A cysteine set in a helix, flanked by charged residues and a leucine, marks one face of the target, a DsrE family protein from Solidesulfovibrio. The binder is a 91-residue minibinder. All structures and binding effects here are predicted by computation, not measured in a laboratory.

Target sequence: MSHETGLVVVWTTRDREAALKMALPHARKARENGLWQRVILIVWGPSAKMLACDLDLREAVAACRRAGVETFACRESATDYDVAEQFRHYGLTLIDADGFLAGYMKEGWRVLTV

Starting binder: MKLEEYAEELIEFAKEKGYKVLPEESFISSNLVVIAVEKEGFDEKEVKKEKEEFLKKYEKEIKKGKVGEAEMQYKYDEEKKNLRVIYYIKK

Predicted starting complex, target first:
Amino acid sequence: MSHETGLVVVWTTRDREAALKMALPHARKARENGLWQRVILIVWGPSAKMLACDLDLREAVAACRRAGVETFACRESATDYDVAEQFRHYGLTLIDADGFLAGYMKEGWRVLTV
Amino acid sequence: MKLEEYAEELIEFAKEKGYKVLPEESFISSNLVVIAVEKEGFDEKEVKKEKEEFLKKYEKEIKKGKVGEAEMQYKYDEEKKNLRVIYYIKK
């Protein structure tokens, strides 16, 4: 198993329960428990709007960050919902999600999309 | 009214109710206001009433074209005995 290859969790669903019960806890636990040496979270699409104003989702993402999950958001999604500056202040790195994801996939990273 | 003035009103209101502002979780600009606050203890009936009043006020401001959207959420952590509230207002 390569220590340079990790897990990308793409969170796009607007299903709040799926995010709180699976996507975000899994990303956190995957890093905390050493299932992957690197875990990347990408907030992409309608999840960006939800994250901007939801206390439970914000706490779950903060827990991911504290566990060592590298946290990012799609720049276009954040811009479309007018939350880009908040996300930068909050500690998310804004990226071109298409190119960003493609790079990791080409390097053999595993991708989980929720 | 400018969005920053709404932020000032919200902060004053929260402090009168015993909340402390969380600056690292808050963000104030001309286009977006996120005010995160917290306090010890939880009176759920009072907080629900505060949310209803917030939404009613901002429904009016949205109809007037002063605000594009608004939201308020709260969560009580039973273990820490800590109530958190987030106010969200966008142009």

Each candidate carries substitutions in the binder and is compared with the incumbent, the best design so far.

Q: Could E69N/Y88Q boost binding to the target?

A: No, predicted binding falls. These strand substitutions remove a charge and an aromatic ring, but neither design has a dependable pose, so contacts cannot explain the decline.

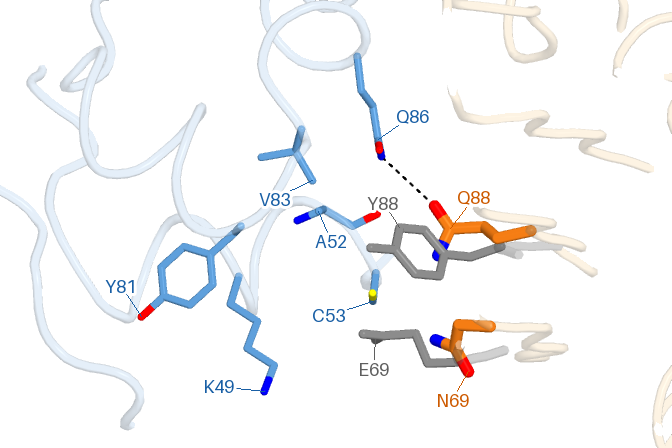
E69N/Y88Q near target Lys49 and Cys53, with old side chains gray, new ones orange and target residues blue. Each close-up shows one of several predicted models, with close polar atoms joined by dashes; the text goes by what most predictions agree on, which may be fewer bonds.

Q: True or false: S30D/V34T/Y88W/K90N is predicted to bind less tightly than the incumbent.

A: False; it is predicted to bind far more tightly and becomes the incumbent. A credible pose emerges. On the third strand, Trp88 rests against target Lys49 and Cys53, while Asn90 hydrogen-bonds to Lys49, which the old lysine may have repelled. Loop residue Asp30 makes a backbone hydrogen bond to target Asp82 despite their like charges, and Thr34 only grazes the site. The four share the credit.

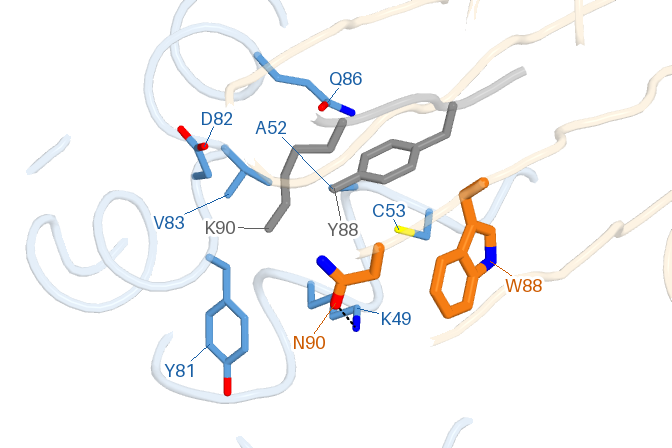
Y88W/K90N beside target Lys49, Cys53 and Asp82.

Q: How does F27L/E69F/Q73R stack up against the incumbent?

A: Far behind in predicted binding, with no reliable pose. In the incumbent, Phe27 lies against target Gln86, His89 and Tyr90, Glu69 forms a salt bridge with target Lys49, and Gln73 hydrogen-bonds to target Asp54 and the Leu55 backbone. Disturbing any of these could be responsible.

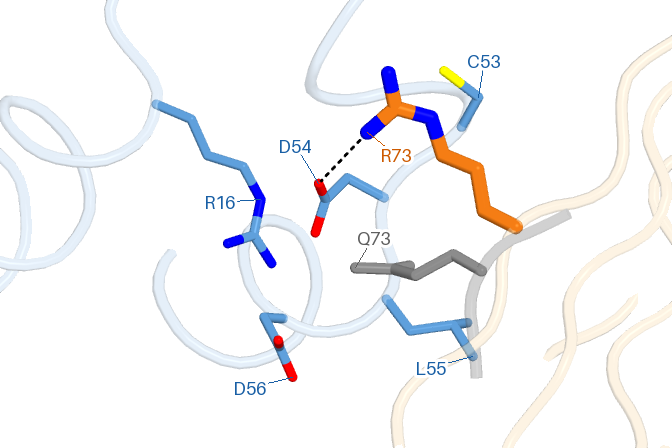
Q73R near target Asp54, Leu55 and Asp56.

Q: Is the predicted effect of Q73R/W88R on affinity enhancing, neutral or detrimental?

A: Strongly detrimental, and the placement becomes uncertain. Arginine may be too long to reproduce the hydrogen bonds of Gln73. At position 88 it replaces the ring covering target Cys53 and probably brings positive charge near target Lys49.

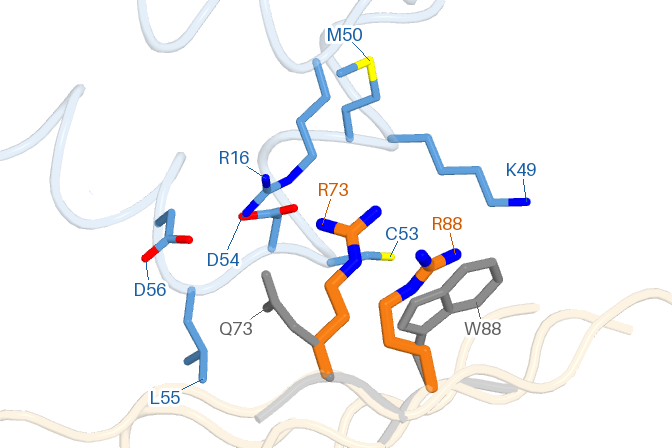
Q73R/W88R with target Lys49, Cys53 and Asp54.

Q: Could F27Y/G68S/I86L strengthen binding?

A: Yes, predicted binding improves, and this becomes the incumbent. Ile86 touched target Cys53 and Leu55; Leu86, branching farther from the backbone, also reaches Asp54 and Arg58. That fit may outweigh the losses, though it is not tested alone. Tyr27 keeps target Gln86 and His89 but leaves Tyr90, binder Glu24 loses its backbone bond to His89, and Trp88 comes off Lys49. Position 68 makes no lasting contact.

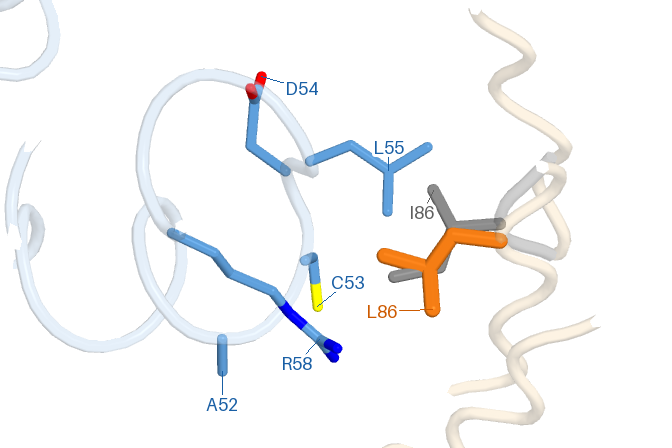
I86L among target Cys53, Asp54, Leu55 and Arg58.

Q: True or false: E25D/T34E/K75R weakens predicted binding.

A: True, severely, and no clear pose remains. Binder Glu25 bonded through its backbone to target Arg58, and Lys75 formed a salt bridge with target Asp56. Both replacements preserve charge, so suspicion falls on their altered shapes or on Glu34, which may crowd the spot near target Ala52 and Cys53 that threonine merely brushed.

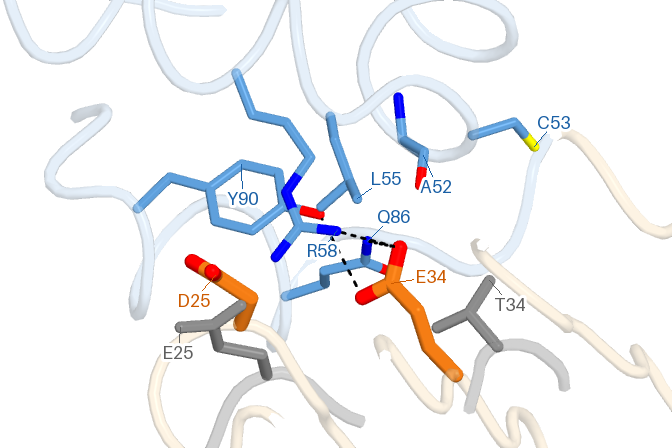
E25D/T34E near target Ala52, Cys53 and Arg58.

Q: Where does L32M/N90D stand against the incumbent?

A: Far behind in predicted affinity. On the first strand, Met32 keeps leucine's contact with target Cys53 but loses Lys49. Asp90 turns the hydrogen bond with Lys49 into a salt bridge. Binder Tyr27 shifts from target His89 to Glu85, and Trp88 gains a bond to the Cys53 backbone. These contacts do not explain so large a drop.

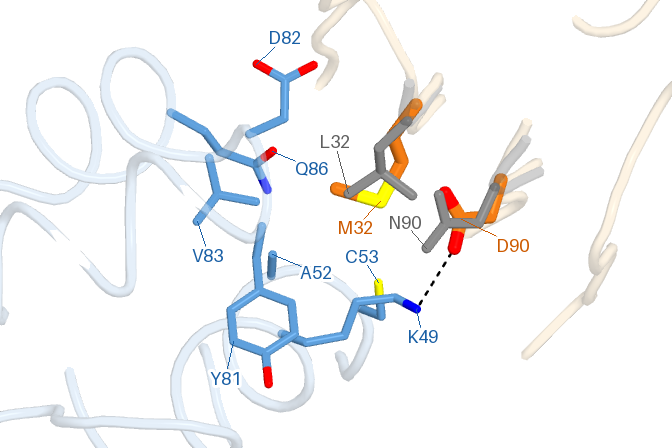
L32M/N90D beside target Lys49 and Cys53.

Q: Classify the expected effect of Y27R/R84V/L86F on affinity: enhancing, neutral or detrimental?

A: Highly detrimental, leaving no trustworthy pose. The binder gives up the ring against target Gln86 and His89, along with the long Arg84 side chain that lay on target Leu55. Phenylalanine may also be too bulky for the niche Leu86 filled.

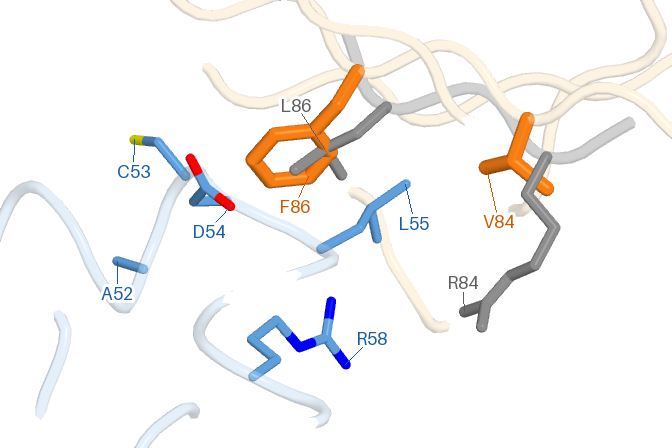
R84V/L86F near target Cys53, Leu55 and Arg58.

Q: Could Y27S/S29N/E52L/W88R tighten binding?

A: No, predicted binding drops sharply and the pose is unresolved. Two aromatic contacts are removed, Tyr27 on target Gln86 and His89 and Trp88 on target Cys53. Asparagine may also fit poorly where the small Ser29 bonded to the target Asp82 backbone. Binder Glu52, in a helix, had no regular partner on the target.

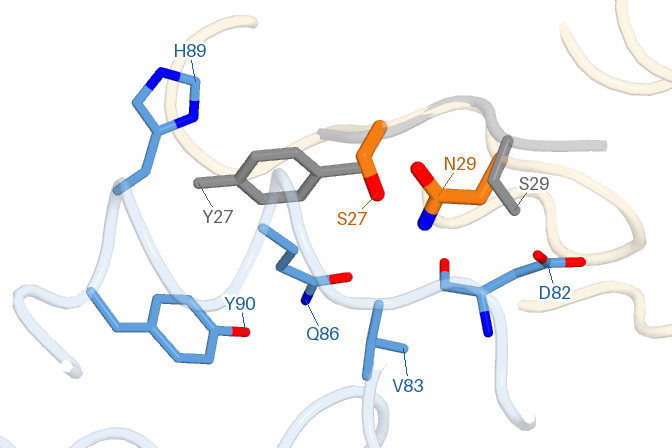
Y27S/S29N with target Asp82, Gln86 and His89.

Q: True or false: E25P/V85I is expected to bind less tightly than the incumbent.

A: True, it is expected to bind less tightly. Pro25 leans on target Arg58 without the former backbone hydrogen bond, perhaps because proline constrains the loop. Ile85, like valine, only skims target Leu55. Binder Glu24 gains a salt bridge to Arg58 and Trp88 regains Lys49, apparently too little to offset that bond and the contacts lost by Arg84 with Leu55 and Leu86 with Arg58.

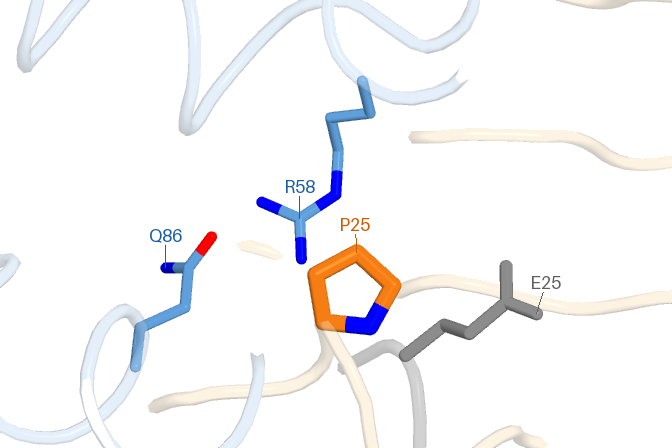
E25P beside target Arg58 and Gln86.

Q: How does E69Q/Q73Y compare with the incumbent?

A: Behind it in predicted binding, and in a different pose. Gln69 hydrogen-bonds to target Asp96 instead of pairing with Lys49, while Tyr73 sits on target Ile95 and Phe100 instead of Asp54 and Leu55. The original second-strand residues probably help select the site.

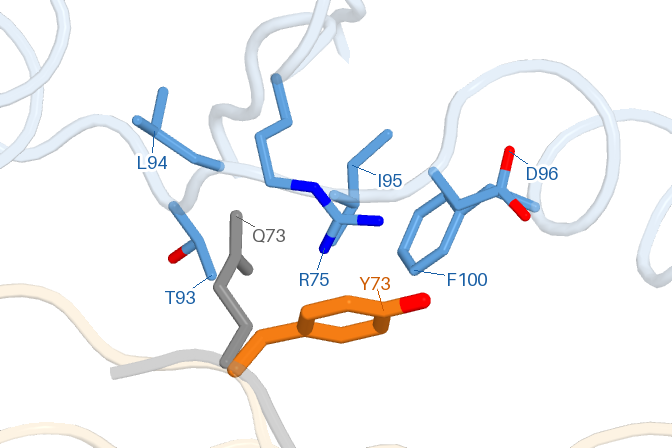
Q73Y with target Ile95, Asp96 and Phe100.

Q: Is E69R/V85L predicted to be enhancing, neutral or detrimental?

A: Very detrimental, with no settled pose. Arg69 reverses the charge that paired with target Lys49. Repulsion seems a likelier cause than the mild change at position 85, which hardly met target Leu55.

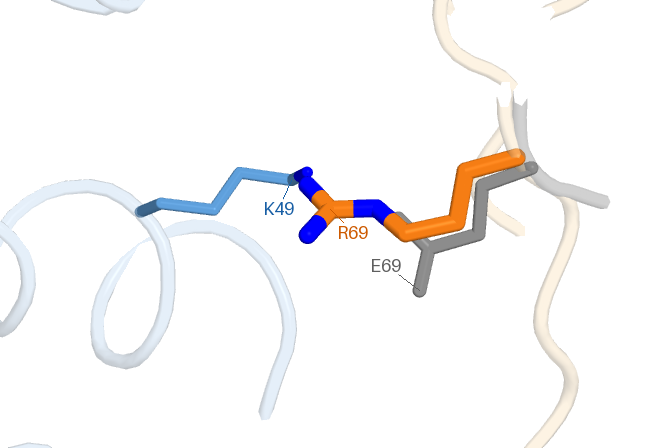
E69R facing target Lys49.

Q: Could E25Q/Y27S/T34E/K75R raise affinity?

A: No, predicted affinity falls steeply and the model cannot place the binder with confidence. Ser27 lacks the ring that met target Gln86 and His89, and Gln25 removes a negative charge near target Arg58. T34E and K75R again come together, so possible crowding near target Cys53 cannot be separated from a disturbed bridge to Asp56.

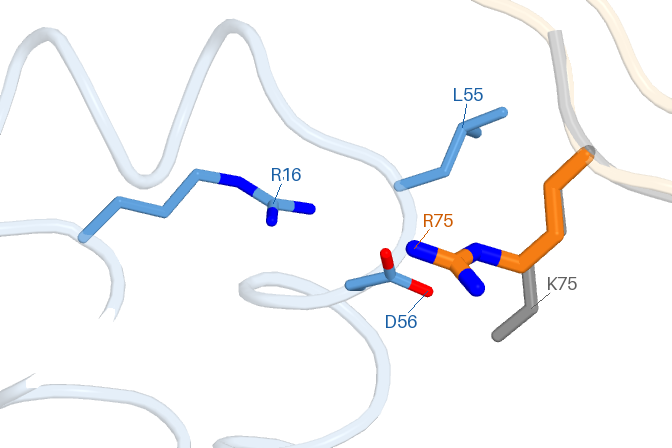
K75R near target Arg16, Leu55 and Asp56.

Q: True or false: E25Q/Y27W/N31F/L86F lowers predicted affinity.

A: True, by a wide margin, and the pose is in doubt. Phe31 cannot make the side-chain hydrogen bond that Asn31 offered target Asp82. Larger side chains at 27 and 86 may overfill the contacts at target His89 and Leu55, and position 25 again loses its charge near Arg58.

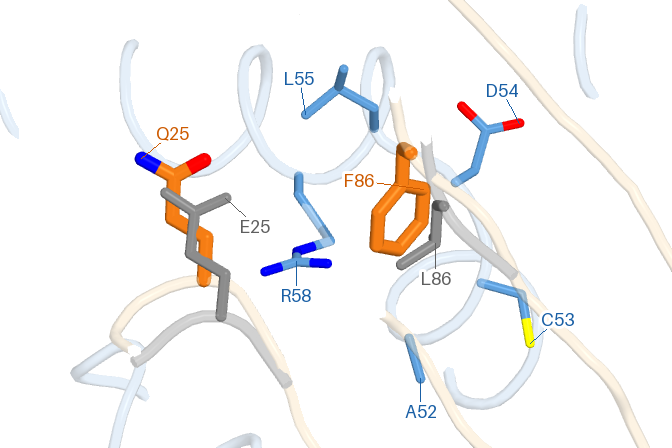
E25Q/L86F near target Cys53, Leu55 and Arg58.

Q: How does Y27S/D30G/E69F/Q73R measure up to the incumbent?

A: Far behind in predicted binding, without a convincing pose. Gly30 removes a like charge beside target Asp82, but may loosen the loop. Any benefit is probably swamped by losing the Tyr27 ring, the Glu69 bridge to target Lys49 and the Gln73 bonds to target Asp54 and Leu55.

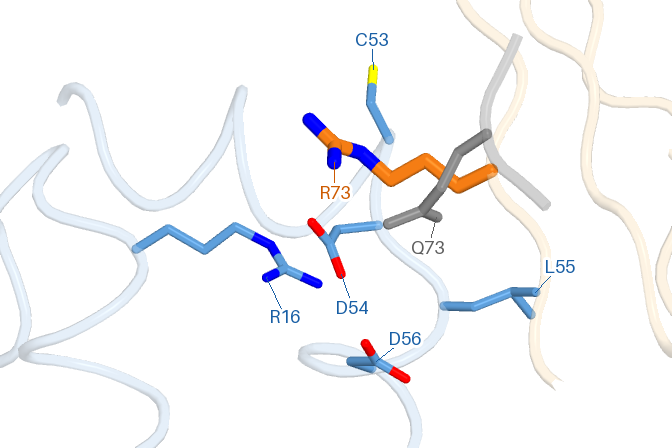
Q73R beside target Cys53, Asp54 and Leu55.

Q: Classify the modelled effect of T34I/W88Q on affinity: enhancing, neutral or detrimental?

A: Heavily detrimental, and the pose is no longer dependable. Glutamine offers target Cys53 much less surface than tryptophan did. Isoleucine adds bulk and removes a hydroxyl where Thr34 lightly touched the target. Either may matter.

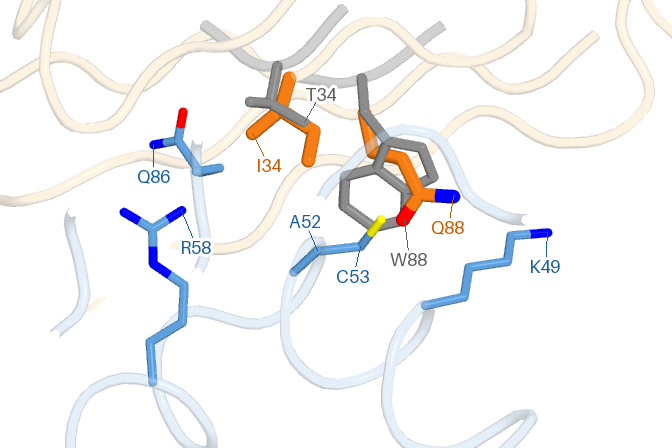
T34I/W88Q near target Lys49, Cys53 and Arg58.

Q: Could Y27L/S29H/N90R improve binding?

A: No, predicted binding is much weaker, with no secure pose. Leu27 lacks a flat ring for target His89, His29 may crowd target Asp82, and Arg90 puts positive charge where asparagine hydrogen-bonded to target Lys49.

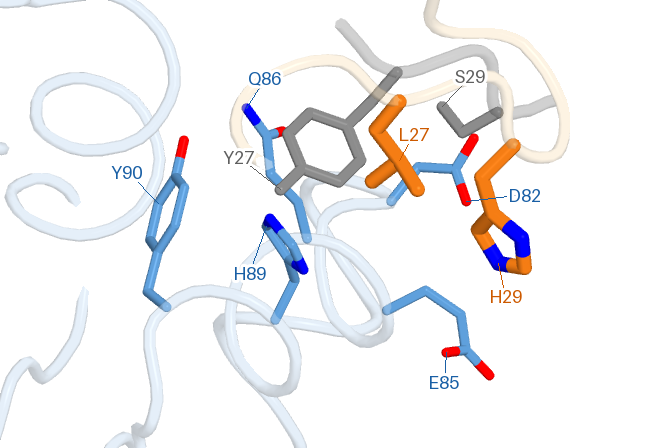
Y27L/S29H with target Asp82, Gln86 and His89.

Q: True or false: L3I/K64E is predicted to bind less tightly than the incumbent.

A: False; it is predicted to bind more tightly and takes over as incumbent. Both positions lie in binder helices and make no sustained target contact before or after. The contacts do not explain the gain, though an effect on the binder's fold or overall charge is possible.

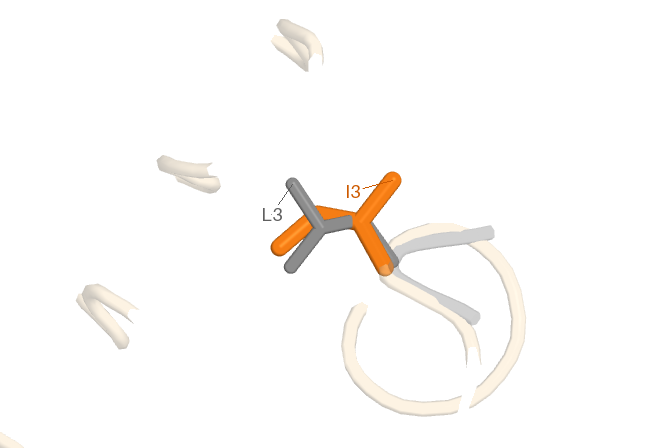
L3I, with no target residue close enough to be drawn.

The best design overall combines S30D/V34T/Y88W/K90N, F27Y/G68S/I86L and L3I/K64E. Its predicted binding is far better than the start's, and its modelled interface is confident.

Final binder: MKIEEYAEELIEFAKEKGYKVLPEESYISDNLVTIAVEKEGFDEKEVKKEKEEFLKKYEKEIKEGKVSEAEMQYKYDEEKKNLRVLYWINK

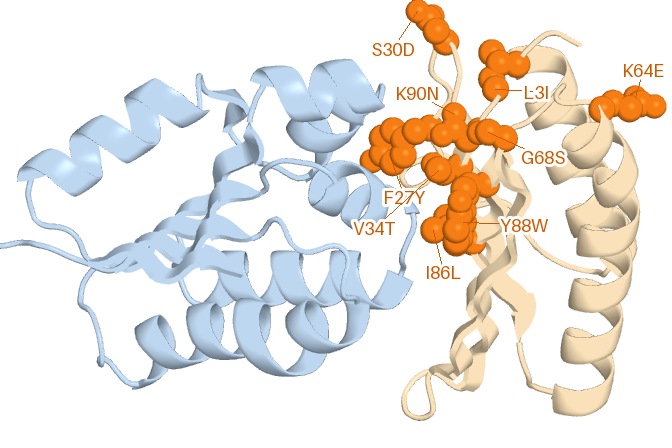
The final complex, target pale blue and binder pale orange, with side chains that differ from the start as orange spheres.

The predictions favor a nonpolar cover over target Cys53 and Leu55, supplied by binder Leu32, Leu86, Trp88 and the long side chain of Arg84. Around it they favor matched polar partners: acidic Glu69 and neutral Asn90 for target Lys49, the Gln73 amide for target Asp54 and the Leu55 backbone, and basic Lys75 for target Asp56. In the binder's loop, the Glu25 backbone bonds to target Arg58, and Ser29, Asp30 and Asn31 hydrogen-bond to target Asp82. A medium-sized aromatic ring suits position 27, where the final tyrosine meets target Gln86, His89 and Tyr90.

The predictions disfavor positive charge facing target Lys49, loss of the rings at binder positions 27 and 88, proline at 25, and bulkier residues at 29, 31, 34, 73 and 86. Since substitutions always come in groups, each preference is an inference, and an added salt bridge does not by itself ensure better predicted binding.